# Substitutions at the interface of a nanobody designed against Fmp46

The starting design was a nanobody (VHH) of 113 residues, modeled against the mitochondrial redox protein Fmp46 from Sordariomycetes. All structures and outcomes described here were computed rather than measured, so every effect on binding is a prediction.

Target sequence: MFRFNKGLDIVTVFHKASSPASVRVTNLVKQVSANAQAGATLDQASDHSVQTEPGREPFELNITEDPPTTDQVQTILGYVGSGGIAKVIKGARDEKDALKRFKESKENFLRPLTVDWNKGKAIAGDNESEILKILNAKKSD

Starting nanobody sequence: QVQLQESGGGLVQPGGSLRLSCAASGTVSSLIVAGWYRQAPGKERELVASISSGGRTKYAESVEGRFTISRDNVKNTLYLQMNSLKPEDTAMYYCRDLVRNSWGQGTQVTVSS

Residues are numbered sequentially along each chain, not by an antibody scheme. In the binder's CDR3, Arg96 formed a salt bridge with target Asp71, Leu98 lay against that aspartate, and Val99 rested on target Ile10 and Trp117. The backbones of Leu98 and Val99 hydrogen-bonded to target Gln72, while binder Arg100 touched target Ile10 and paired with Glu60.

In CDR1, Ile32 met target Asn118, and Val33 met target Thr75 and Trp117. In CDR2, Ser53 hydrogen-bonded to the target backbone at Asn118 and Gly120, while Arg56 and Lys58 lay against target Gly78 and Gln74, respectively. Framework Tyr37 added a hydrogen bond to target Asp71. Each trial was compared with the best design so far, termed the parent.

## Trial 1: S30R/L98I

Introducing S30R/L98I gave a large improvement in predicted binding. In CDR1, Ser30 had made no stable contact, whereas Arg30 formed a salt bridge with target Asp9, lay along Gly7 and hydrogen-bonded to its backbone. In CDR3, Ile98 kept the contacts of leucine and also packed against target Gln72. Either charge pairing or a closer fit could have contributed, and both substitutions were carried forward.

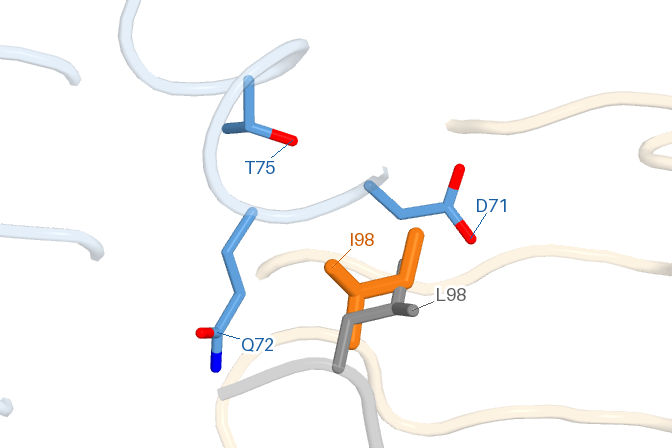
L98I beside target Asp71, Gln72 and Thr75, with the old side chain in gray, the new in orange and target residues in blue. In every panel, a dashed line is a polar contact in that particular model; only those that persist from model to model count as bonds in the text.

## Trial 2: V99L

Under V99L, modeled binding to the target was worse. Like valine, binder Leu99 touched target Ile10 and Trp117 and bonded through its backbone to Gln72. Elsewhere, binder Ser53 gained contact with target Tyr79, and binder Arg100 lost its salt bridge to Glu60. The longer side chain may have unsettled CDR3, although its own contacts did not explain the decline. The parent was kept.

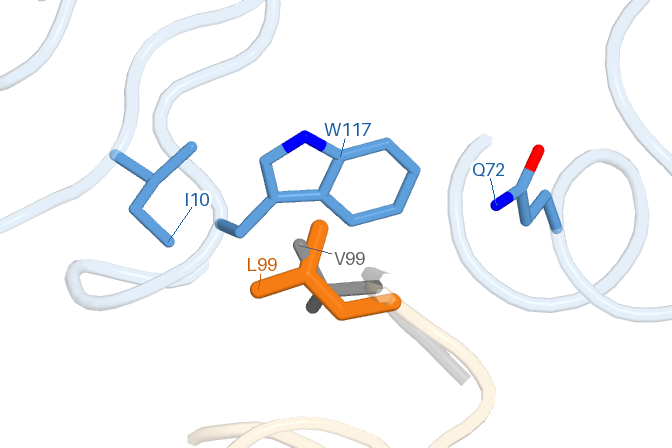
V99L with target Ile10, Gln72 and Trp117.

## Trial 3: S53G

When S53G was examined, predicted binding was enhanced. Binder Ser53 had leaned on target Asn118 and bonded to the backbone there and at Gly120; glycine instead made a backbone hydrogen bond to target Tyr79. Relative to the parent, binder Ser52 gained packing against Tyr79, and Val33 against target Trp117. Removing the side chain plausibly let the binder settle against these aromatic residues. This variant became the parent.

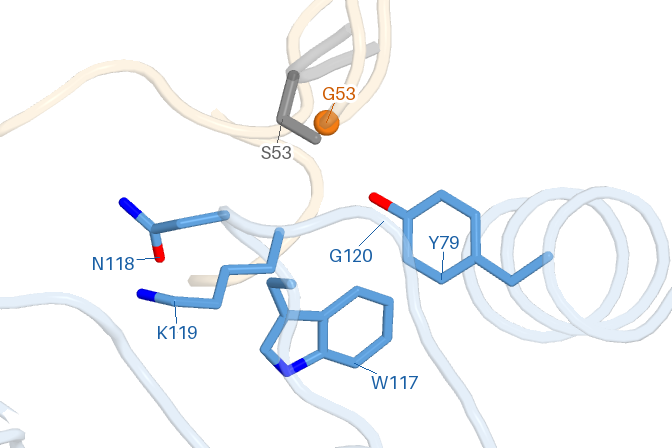
S53G among target Tyr79, Trp117, Asn118 and Gly120.

## Trial 4: V99I

According to the structural model, V99I left binding essentially unaffected. Binder Ile99 preserved the contacts with target Ile10, Trp117 and Gln72. Isoleucine shares valine's branching at the beta carbon, which may explain why it was tolerated where leucine was not. Valine was retained.

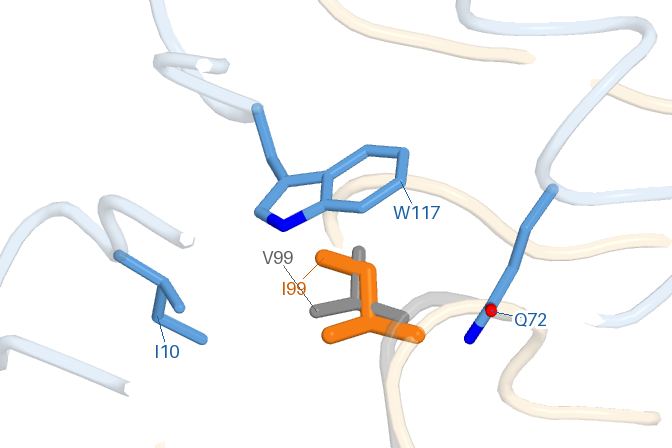
V99I with target Ile10, Gln72 and Trp117.

## Trial 5: V28N/R96M

For the V28N/R96M variant, the computed affinity improved. In CDR1, Val28 had lacked a steady partner, but Asn28 lay against target Gly7 and Leu8 and hydrogen-bonded to the Leu8 backbone and to Glu60. An amide can satisfy such polar groups as valine cannot. Binder Met96 gave up the salt bridge to target Asp71 and only grazed it.

Binder Asn101 also gained contact with target Thr69, while Arg30 lost its bond to target Gly7 and Arg100 its bridge to Glu60. Both substitutions entered the parent, their separate effects unresolved by this trial.

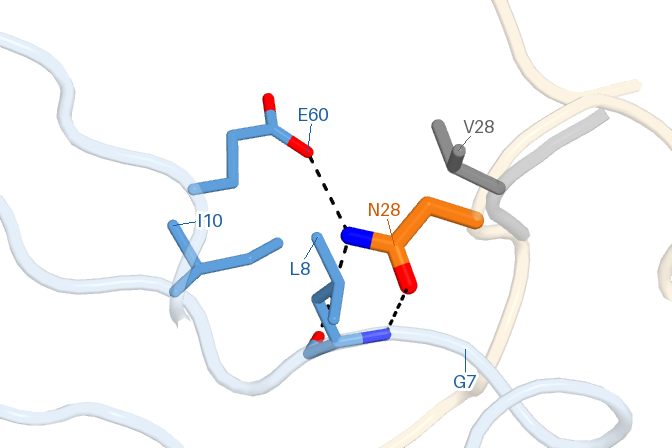
V28N with target Gly7, Leu8, Ile10 and Glu60.

## Trial 6: M96R/N101D

Modeling suggested that, upon M96R/N101D, the binder retained about the same affinity. Its Arg96 restored the salt bridge to target Asp71, and Asp101 touched target Thr69 as asparagine had. The recovered charge pair brought no evident gain in this combination, and the parent stood.

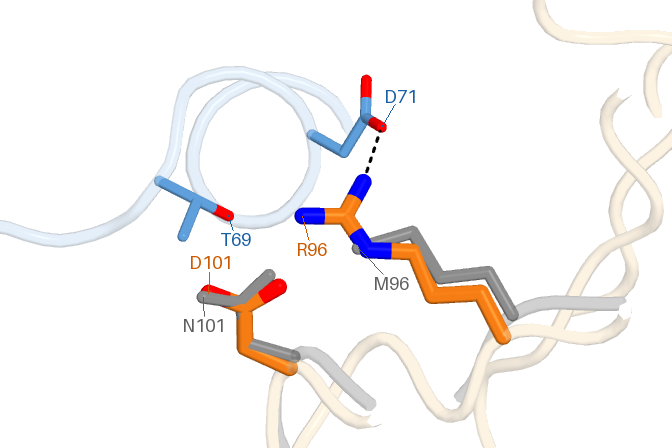
M96R/N101D with target Thr69 and Asp71.

## Trial 7: G54Y/R100G

Introducing G54Y/R100G produced a steep decline in predicted binding. Binder Gly54 had only brushed target Gly120, and tyrosine now lay against Lys119. Binder Arg100 had made slight contact with target Ile10, which glycine did not sustain. Binder Asn28, though unchanged, lost its hold on target Leu8 and Glu60. A more flexible CDR3 or a bulkier CDR2 might have disturbed CDR1 indirectly. Neither substitution was kept.

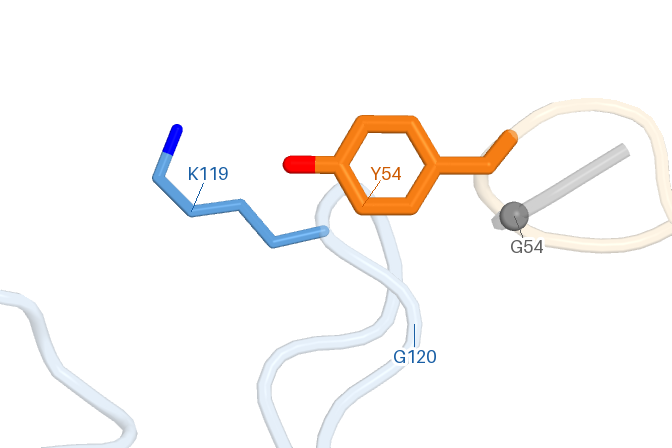
G54Y with target Lys119 and Gly120.

## Trial 8: R30D/G53L

Under R30D/G53L, predicted binding was worse. Binder Asp30 scarcely reached target Gly7 and forfeited the salt bridge to Asp9, whose charge it now shared. Binder Leu53 exchanged the bond to target Tyr79 for contact with Asn118. The pose shifted, and although binder Arg100 gained packing against target Ile10, Val33 left target Thr75 and Trp117, and Ser52 left Tyr79. Charge reversal and crowding were both plausible causes, and the parent remained.

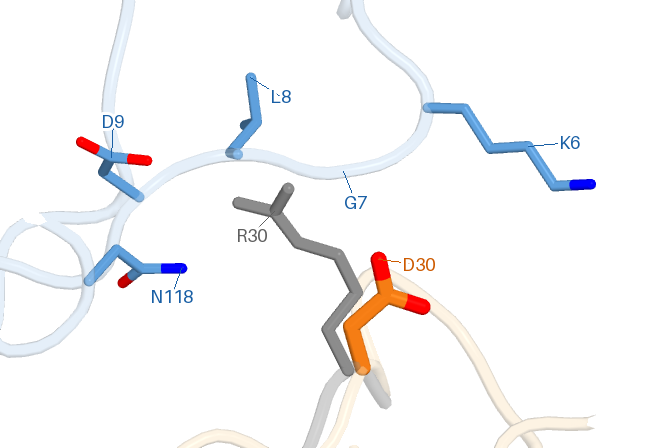
R30D with target Lys6, Gly7, Leu8, Asp9 and Asn118.

## Trial 9: I98Q/V99F

The next trial examined I98Q/V99F, and modeled binding was greatly diminished. In the parent, these CDR3 residues covered target Asp71, Gln72, Ile10 and Trp117. The variant could not be placed reliably on the target, so no new contacts could be assigned. Replacing compact aliphatic residues with a polar chain and a large ring may have spoiled the fit. The pair was discarded.

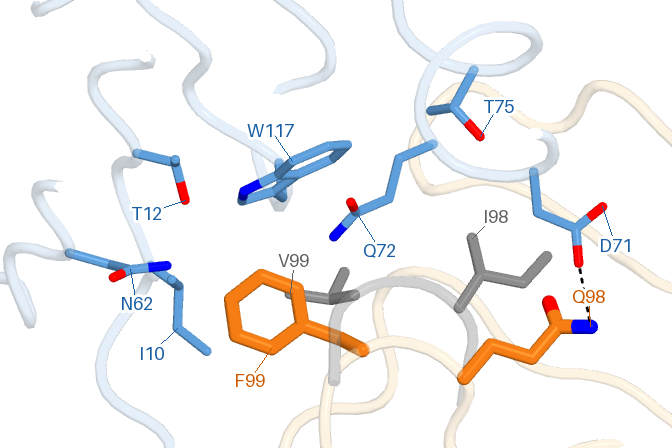
I98Q/V99F with target residues including Ile10, Asp71, Gln72 and Trp117.

## Trial 10: G53F/N101D

According to the structural model, G53F/N101D decreased binding. Binder Asp101 stayed against target Thr69, but Phe53 lost the backbone bond to target Tyr79 and rested on Asn118. As in the Leu53 variant, binder Val33 parted from target Trp117 and Ser52 from Tyr79, suggesting that bulk at position 53 held the binder off this surface. The parent was unchanged.

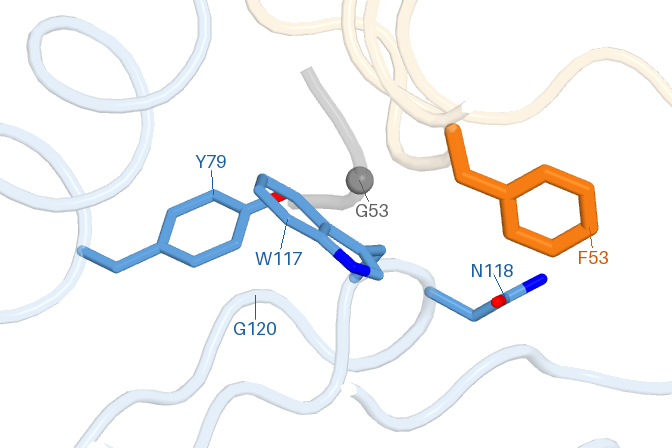
G53F with target Tyr79, Trp117, Asn118 and Gly120.

## Trial 11: G54I

For the G54I variant, predicted affinity held roughly steady. Where glycine had skimmed target Gly120, binder Ile54 reached Tyr79. However, binder Ser52 lost its own contact with that ring, and Asn101 left target Thr69. The gain and losses apparently offset one another, and Gly54 was retained.

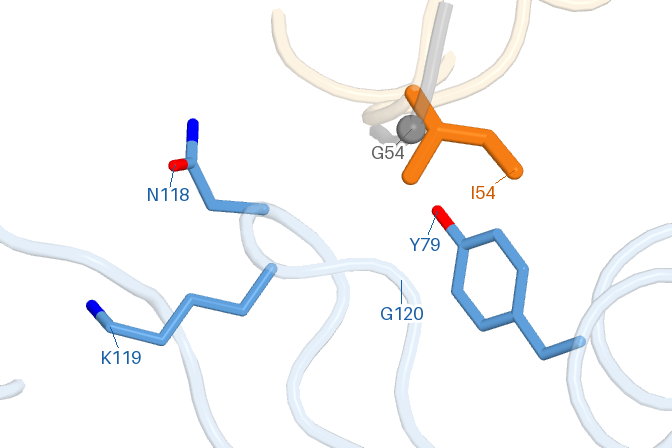
G54I with target Tyr79, Asn118, Lys119 and Gly120.

## Trial 12: N101D

Modeling suggested that the binder kept its affinity upon N101D. The similarly sized aspartate met target Thr69 just as asparagine had, and it was not adopted. Its neutrality alone pointed to G53F as the likely cause of the decline in trial 10.

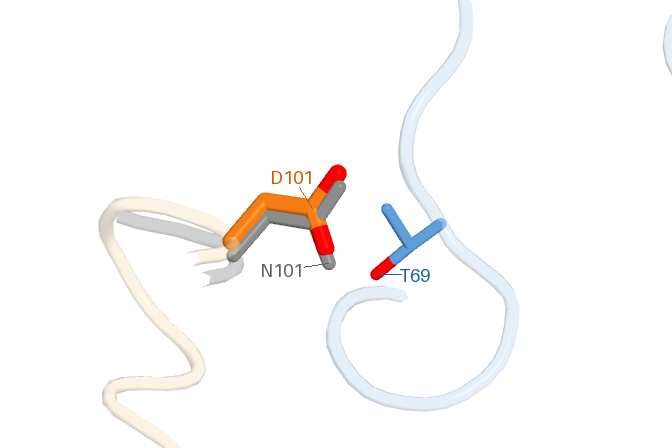
N101D beside target Thr69.

## Trial 13: R30W/V99F

Introducing R30W/V99F led to a decline in computed binding. Binder Trp30 lay against target Lys6 and Gly7 but could not replace the salt bridge to Asp9. Binder Phe99 kept valine's contacts, yet Asn28 lost its interactions with target Leu8 and Glu60. Either large ring might have displaced that part of CDR1, and neither was carried forward.

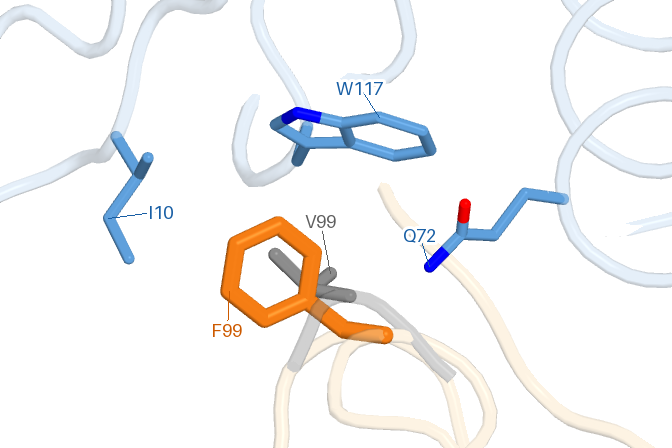
V99F with target Ile10, Gln72 and Trp117.

## Trial 14: G54N/R56K

Under G54N/R56K, predicted binding was largely unaffected. In CDR2, Asn54 gained contact with target Tyr79, while Lys56 lost arginine's marginal contact with target Gly78 and Tyr79. Binder Arg30 recovered its bond to the target Gly7 backbone, and Arg100 its bridge to Glu60. These additions brought no clear benefit, for reasons the contacts did not reveal, and the parent was kept.

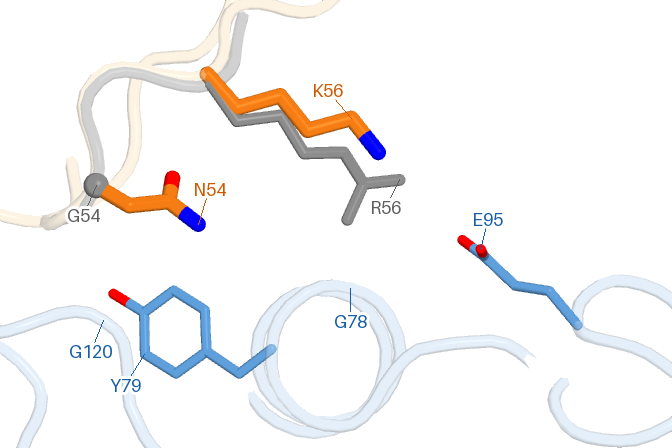
G54N/R56K with target Gly78, Tyr79, Glu95 and Gly120.

## Trial 15: I32V

When I32V was examined, modeled binding changed little. The shorter CDR1 side chain still met target Asn118 but no longer reached Trp117. That contact seemed dispensable, perhaps because binder Val33 and Val99 also covered the ring. Ile32 stayed in the parent.

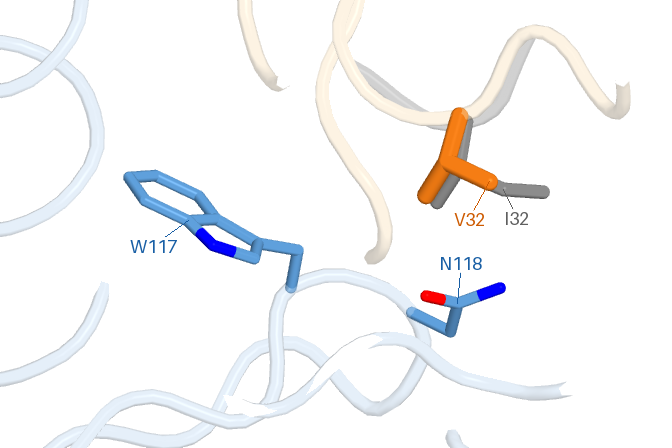
I32V with target Trp117 and Asn118.

## Trial 16: M96R

According to the structural model, M96R left binding about the same. Arginine replaced methionine's glancing contact with a salt bridge to target Asp71, whose benefit may have been offset by the cost of desolvating the charges. Met96 was retained, but the neutral reversion implied that V28N had supplied the gain in trial 5.

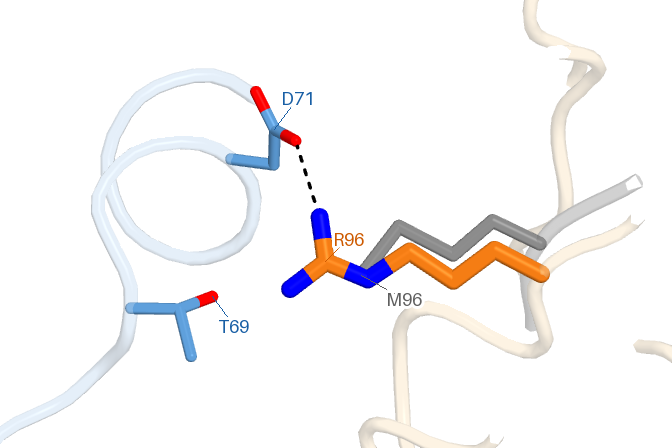
M96R with target Thr69 and Asp71.

## Trial 17: R30S/G53A

For the R30S/G53A variant, the expected affinity stayed near that of the parent. Binder Ser30 lost the bridge to target Asp9 and hardly touched Gly7. Binder Ala53 kept the backbone bond to target Tyr79 and added packing against it, although Ser52 lost that ring and Val33 lost target Trp117. Either Arg30 mattered little in this background or alanine compensated for its removal. The pair was not adopted.

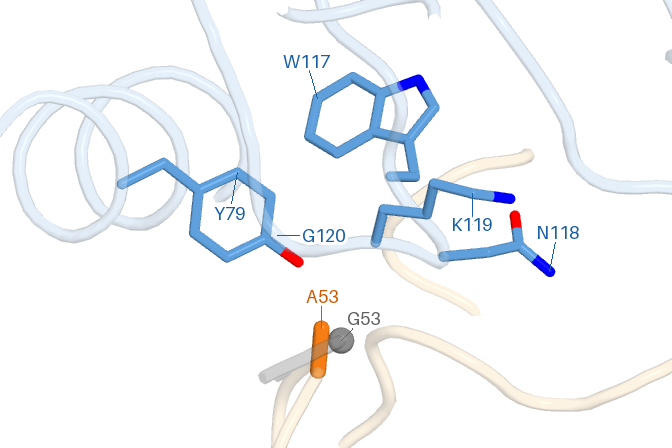
G53A with target Tyr79, Trp117, Asn118 and Gly120.

## The resulting design and the preferences of the target

The best design overall arose in trial 5 and carried V28N/S30R/S53G/R96M/L98I. It was predicted to bind far better than the starting nanobody, with a confidently modeled interface.

Final sequence: QVQLQESGGGLVQPGGSLRLSCAASGTNSRLIVAGWYRQAPGKERELVASISGGGRTKYAESVEGRFTISRDNVKNTLYLQMNSLKPEDTAMYYCMDIVRNSWGQGTQVTVSS

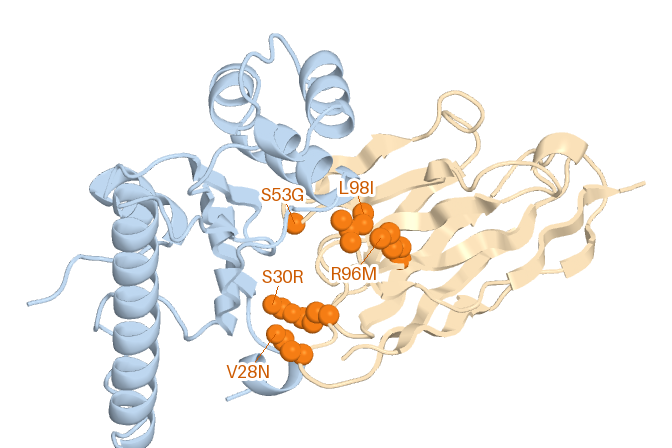
The final complex, with the target in pale blue, the binder in pale orange and side chains that differ from the start as orange spheres.

The predictions favored compact, beta-branched hydrophobic residues at binder positions 98 and 99, covering target Asp71, Ile10 and Trp117 while their backbones bonded to Gln72. They also favored asparagine at 28, bonding to target Leu8 and Glu60, and glycine, or possibly alanine, at 53 beside target Tyr79. Arginine at 30 complemented target Asp9 but was not shown to be essential. Binder Val33, Tyr37 and Lys58 supported the interface, though none was varied, and positions 32, 54, 96 and 101 each tolerated a change made alone.

The models argued against bulk at 53 and leucine at 99. With less certainty, because they were tested only in pairs, they also disfavored aspartate or tryptophan at 30, tyrosine at 54, glutamine at 98, phenylalanine at 99 and glycine at 100. Overall, they favored preserving the close fit of the loops and the hydrogen bonds of binder Asn28 over adding salt bridges.